The target was a DUF6953 family protein from Pseudomonadota.

Target sequence: MKATASDAAAWMKNFIESNAILYQEVAVGEIIRQFGDHLSTVNSNGNLAISAAVLKVFNTITGNDVVWVRSERMWRKRQPYDSPGRQQP

Starting nanobody, numbered sequentially along the chain: QVQLQESGGGLVQAGGSLRLSCAASGSTSRIVYMGWYRQAPGKEREQVAGIKRSGGTKYADSVKGRFTISRDNDTVYLQMNSLKPEDTAVYYCAAWALPRRRFSGLIKYWGQGTQVTVSS

Every structure and binding outcome here was predicted by computation, and none was measured.

The first mutant carried Arg102Pro in CDR3. Arg102 had formed a salt bridge with target Glu30 while lying against the like-charged target Arg33. The substitution was predicted to be advantageous, and this mutant became the reference, the design on which further substitutions were made and judged. Pro102 only grazed those two residues. Binder Arg30 also no longer sat near target Arg33, and binder Pro99 lost its backbone hydrogen bond to it. Relief of charge repulsion probably outweighed the lost bonds.

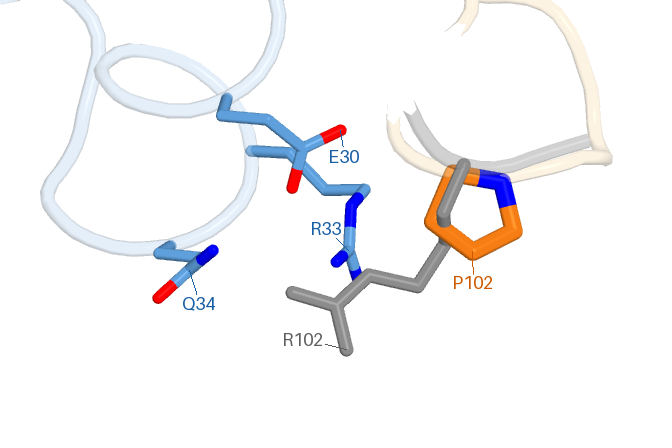
Arg102Pro, with the old side chain in gray, the new one in orange, and target Glu30, Arg33 and Gln34 in blue. In every panel, a dashed line is a polar contact in that particular model; the description keeps to bonds found in a majority of the models.

Phe103Tyr altered a CDR3 ring that rested on target Trp11, Phe15, Val26 and Glu30, with a backbone hydrogen bond to Glu30. It was predicted to be tolerated, with no real change, and the reference stayed. Tyrosine kept all these contacts, suggesting that the ring did the work and the hydroxyl added little.

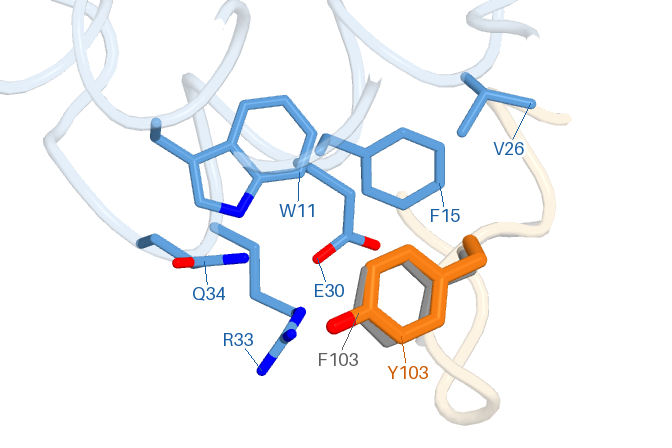
Phe103Tyr among target Trp11, Phe15, Val26 and Glu30.

Phe103Lys put a flexible, charged chain in place of the same ring. The prediction was that this would be severely damaging. Lys103 retained only the contact with target Phe15. Elsewhere, binder Leu98 reached target Ile32, and binder Tyr37 stopped packing against target Gly46. Lysine apparently could not cover this largely nonpolar helical surface as a ring did, even with an acidic residue nearby.

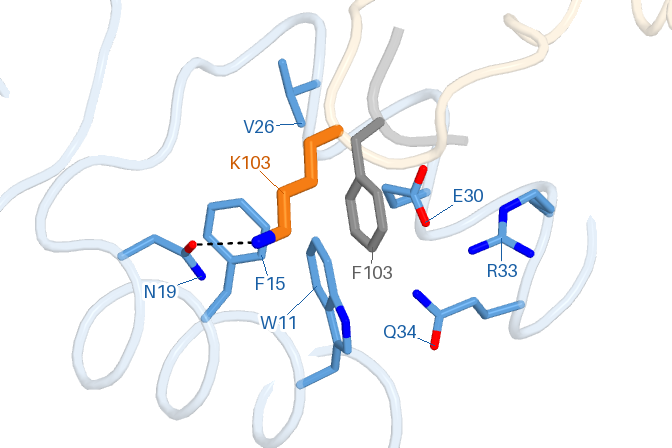
Phe103Lys with target Trp11, Phe15, Val26 and Glu30.

Trp96Ser replaced a large CDR3 side chain that only brushed target Gly46, Asn47 and Leu48 in the reference. Predicted to be advantageous, it was carried forward with Pro102. Ser96 made no lasting target contact, while framework Gln47 of the binder gained one with target Asn45. The tryptophan may have been bulk with little return, and removing it may have let the binder settle against this target loop.

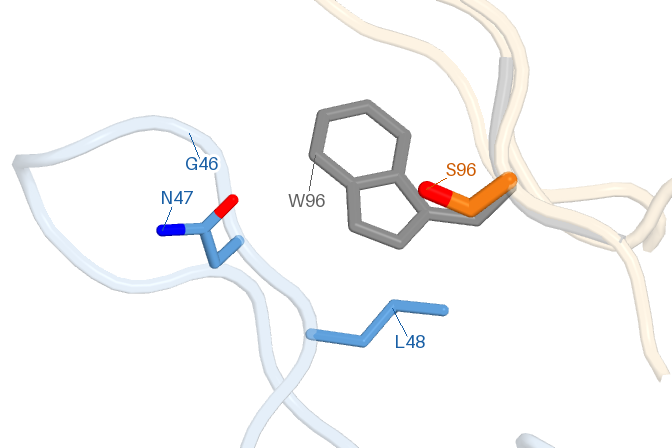
Trp96Ser beside target Gly46, Asn47 and Leu48.

The next mutant combined Ser54Tyr in CDR2 with Gly105Ser in CDR3. Ser54 had hydrogen-bonded to target Asp37 through both backbone and side chain, and Gly105 had lightly touched target Glu25, Val26 and Gly29. Together they were predicted to be strongly damaging. Tyr54 leaned on Asp37 without either bond, and Ser105 skimmed Glu25 and Val26. Binder Phe103 lost target Val26, while binder Leu106 gained target Val28. Either the missing bonds or crowding where the glycine had been could have been responsible.

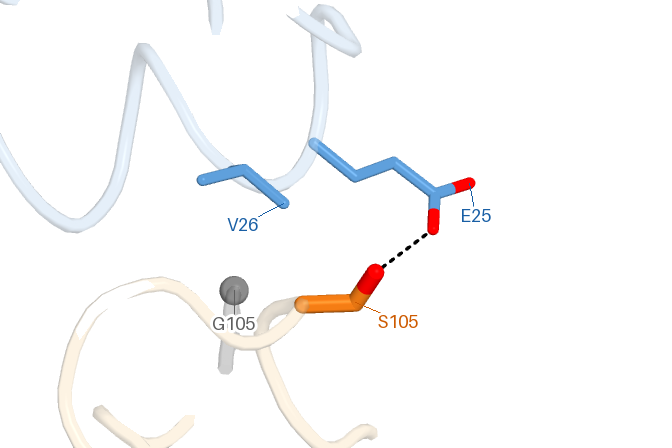
Gly105Ser next to target Glu25 and Val26.

Lys52Val shortened a CDR2 residue that hydrogen-bonded to the backbone of target Asp37 and Ser40 and lay against target Val42 and Leu48. This was predicted to be highly damaging. Val52 touched only target Thr41, binder Ser54 lost its bonds to Asp37, and binder Tyr37 lost its packing against target Gly46. A new salt bridge from binder Arg53 to Asp37 and a bond from binder Tyr33 to the Gly46 backbone did not compensate. Lysine's long reach and amino group, well suited to backbone carbonyls, probably anchored CDR2.

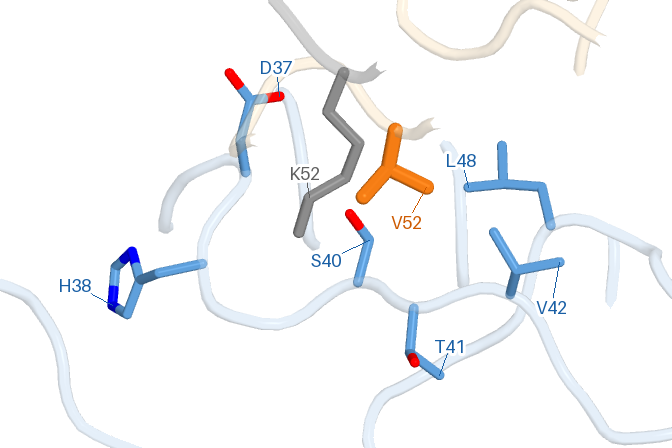
Lys52Val with target Asp37, Ser40, Thr41, Val42 and Leu48.

Lys52Tyr exchanged that same backbone-binding lysine for an aromatic residue with a hydroxyl. It too was predicted to be very damaging. Tyr52 contacted target Asp37 and Leu48 and hydrogen-bonded to target Ser40, but the bonds to the target backbone were gone and the binder shifted position. Binder Ser54 lost its backbone bond to Asp37, and binder Gln47 left target Asn45. A rigid ring seemed unable to reproduce the geometry of the lysine.

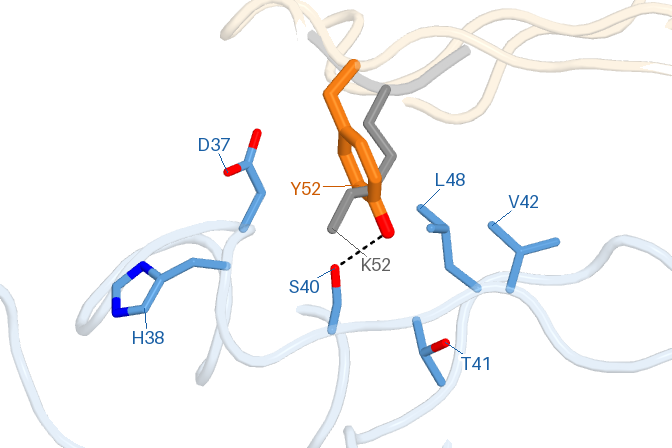
Lys52Tyr near target Asp37, Ser40, Val42 and Leu48.

Phe103Tyr was then made in the reference containing Ser96, where the phenylalanine touched target Phe15, Val26 and Glu30. The predicted effect was again neutral, and the substitution was not kept. Tyr103 preserved that packing and the backbone bond to Glu30, so the two rings appeared interchangeable.

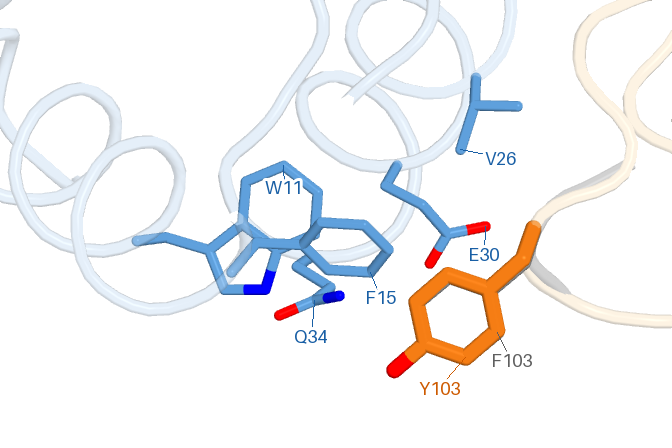
Phe103Tyr against target Trp11, Phe15, Val26 and Glu30.

Pro99Trp changed a CDR3 residue that had no stable contact with the target. The mutant was predicted to be severely damaging to binding. Trp99 found no steady partner either, but binder Phe103 lost its backbone bond to target Glu30. Binder Ser104 now bonded to Glu30 and touched target Gly29, and binder Leu106 met target Val28. The proline had probably helped indirectly, by holding the loop in a shape that positioned Phe103.

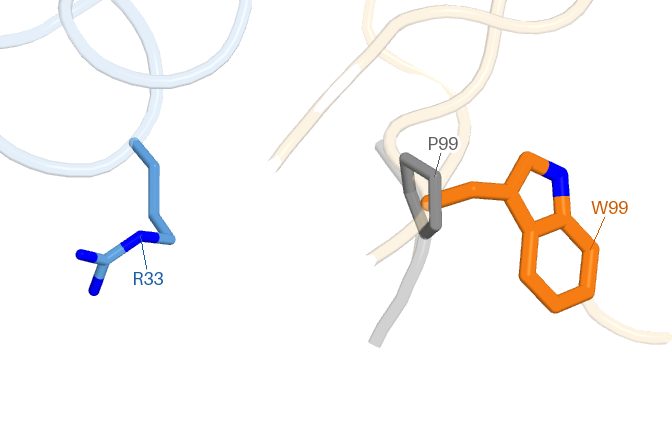
Pro99Trp near target Arg33.

Ser54Pro and Leu98Phe came together. Ser54 had supplied hydrogen bonds to target Asp37, and Leu98 in CDR3 had rested on target Gly29 and Arg33. The pair was predicted to be heavily damaging. No reliable binding arrangement emerged, so there were no new contacts to interpret. Proline lacks both a backbone NH and a hydroxyl, and phenylalanine might have crowded the helix, but neither effect was tested separately.

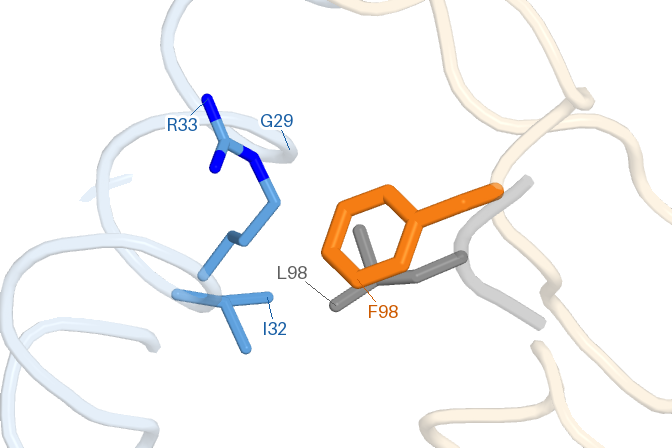
Leu98Phe with target Gly29, Ile32 and Arg33.

Ser96Leu placed a medium-sized nonpolar side chain where serine made no persistent contact. It was predicted to be tolerated without benefit, and Ser96 remained. Leu96 packed against target Asn47 and Leu48, and binder Tyr33 gained target Gly46, while binder Gln47 lost target Asn45. These changes may have cancelled out. The site seemed to accommodate leucine more easily than tryptophan, without needing to be filled.

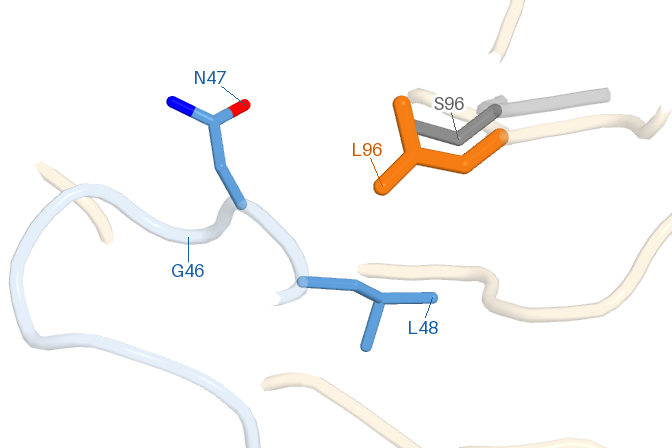
Ser96Leu facing target Gly46, Asn47 and Leu48.

Lys58Asn in CDR2 was paired with Phe103Tyr. Lys58 had touched target Val42, and Phe103 had covered target Phe15, Val26 and Glu30. This combination was predicted to be advantageous, and both substitutions entered the reference. Asn58 stayed on Val42, and Tyr103 added target Trp11 to the ring's contacts. Binder Lys52 gained a further hydrogen bond to target Ser40 while leaving target Leu48, and binder Gln47 lost target Asn45. Since Phe103Tyr alone had been neutral, the gain plausibly involved Asn58, perhaps through removal of a positive charge near Lys52, although Lys58Asn was not tested by itself.

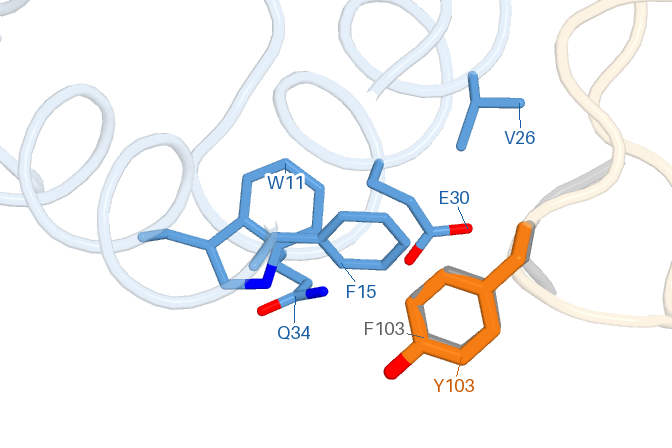
Phe103Tyr alongside target Trp11, Phe15, Val26, Glu30 and Gln34.

Arg53Asn removed a CDR2 charge that made only glancing contact with target Asp37. The prediction was essentially unchanged, and the reference kept its arginine. Asn53 was just as peripheral to Asp37, which suggested that this side chain contributed little, unlike its neighbor Lys52.

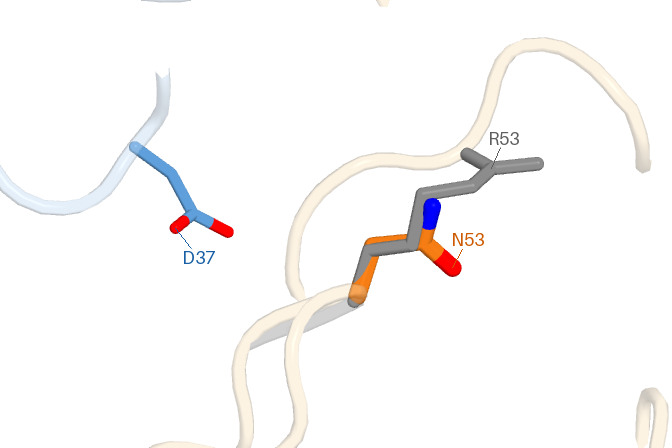
Arg53Asn beside target Asp37.

Lys108Arg changed a CDR3 residue that hydrogen-bonded to target Asn47. The swap was predicted to be tolerated but no better, and it was not retained. Arg108 kept that bond and added one to the backbone of target Gly46. The extra bond may have done little more than replace bonds to water.

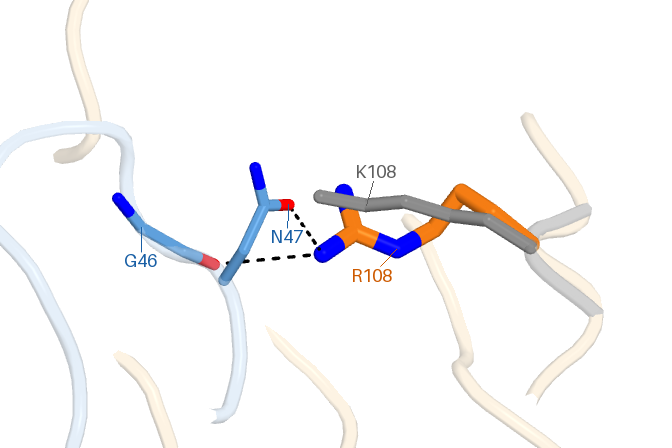
Lys108Arg with target Gly46 and Asn47.

Met34Val in CDR1 was combined with the reversion Tyr103Phe. Met34 had no consistent target contact, whereas Tyr103 lay on target Trp11, Phe15, Val26 and Glu30. The two were predicted to be neutral overall, leaving the reference in place. Val34 likewise had no steady partner, and Phe103 kept everything but Trp11. This fitted the earlier indications that either ring would serve.

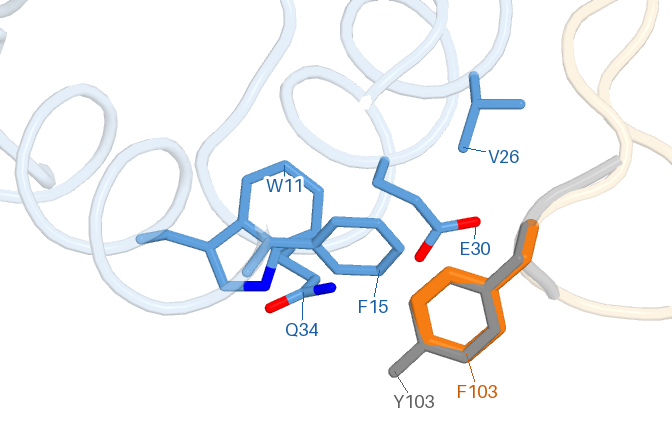
Tyr103Phe among target Trp11, Phe15, Val26 and Glu30.

Asn58Leu replaced the amide resting on target Val42 with a nonpolar group of similar size. It was predicted to be damaging. Leu58 still touched Val42, but binder Lys52 lost the additional bond to target Ser40. That bond had also been absent with Lys58, so asparagine may have helped by supporting the polar arrangement around Lys52.

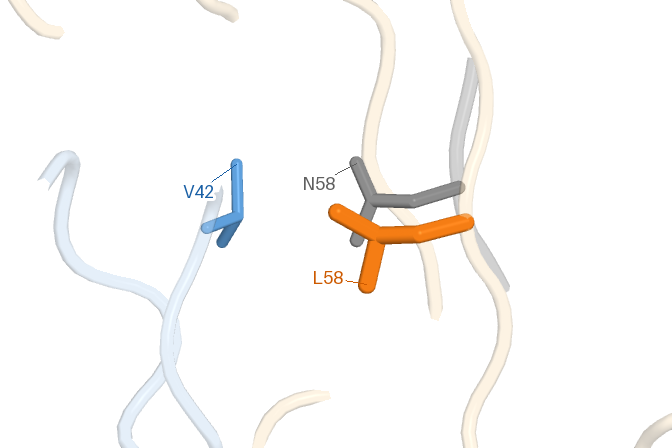
Asn58Leu against target Val42.

Lys52Tyr was combined with Leu106Phe in CDR3. Lys52 had been hydrogen-bonded to target Asp37 and Ser40, and Leu106 had sat against target Gly29 and Leu48. The double substitution was predicted to be strongly damaging and was dropped. Phe106 kept the leucine's contacts and added target Val28, Ile32 and a backbone bond to Glu25. Tyr52 touched Asp37 and Leu48 and bonded to Ser40, but the bonds to the target backbone disappeared, as did the backbone bond from binder Ser54 to Asp37. Lys52Tyr alone had been very damaging in an earlier reference and could account for the result, leaving the effect of Leu106Phe unknown.

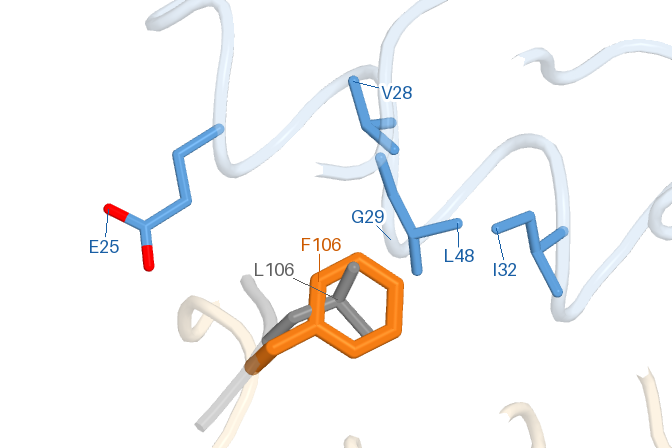
Leu106Phe with target Glu25, Val28, Gly29, Ile32 and Leu48.

The best design overall carried Lys58Asn, Trp96Ser, Arg102Pro and Phe103Tyr. Together they were predicted to be highly advantageous relative to the starting nanobody, and the interface was modelled with confidence.

Final sequence: QVQLQESGGGLVQAGGSLRLSCAASGSTSRIVYMGWYRQAPGKEREQVAGIKRSGGTNYADSVKGRFTISRDNDTVYLQMNSLKPEDTAVYYCAASALPRRPYSGLIKYWGQGTQVTVSS

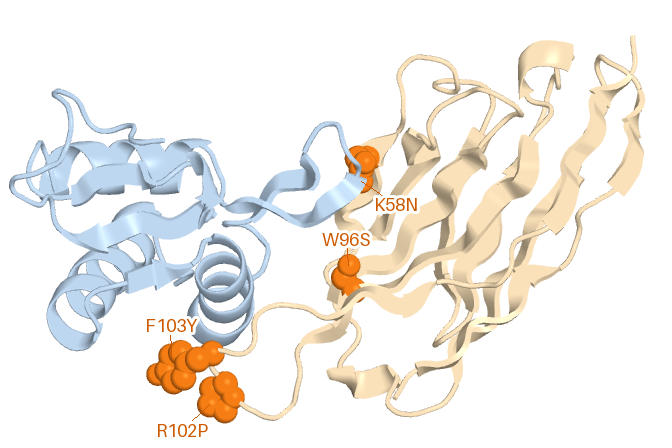
The whole final complex, with the target in pale blue, the binder in pale orange and the side chains that differ from the start as orange spheres.

The predictions favored a binder with two main anchors. One was Lys52, reaching the backbone of target Asp37 and Ser40, accompanied by Ser54 bonding to Asp37 and by a small polar Asn58 on target Val42. The other was an aromatic ring at binder position 103, either phenylalanine or tyrosine, lying on target Phe15, Val26 and Glu30 with its backbone bonded to Glu30. Around these, binder Val32, Tyr33, Leu98 and Leu106 provided nonpolar packing across target Gly29, Ile32, Arg33, Val42 and Leu48, while binder Tyr37, Gln47 and Lys108 met target Gly46 and Asn47. Most of these supporting positions were not varied alone.

Within CDR3, the predictions also favored keeping Pro99, having proline rather than arginine at 102 beside target Arg33, and using serine or leucine rather than tryptophan at 96. They argued against valine or tyrosine at 52, leucine at 58, tryptophan at 99 and lysine at 103, and less certainly against replacing Ser54, which was changed only in pairs. New contacts elsewhere did not make up for disturbing the modelled hydrogen bonds at either anchor.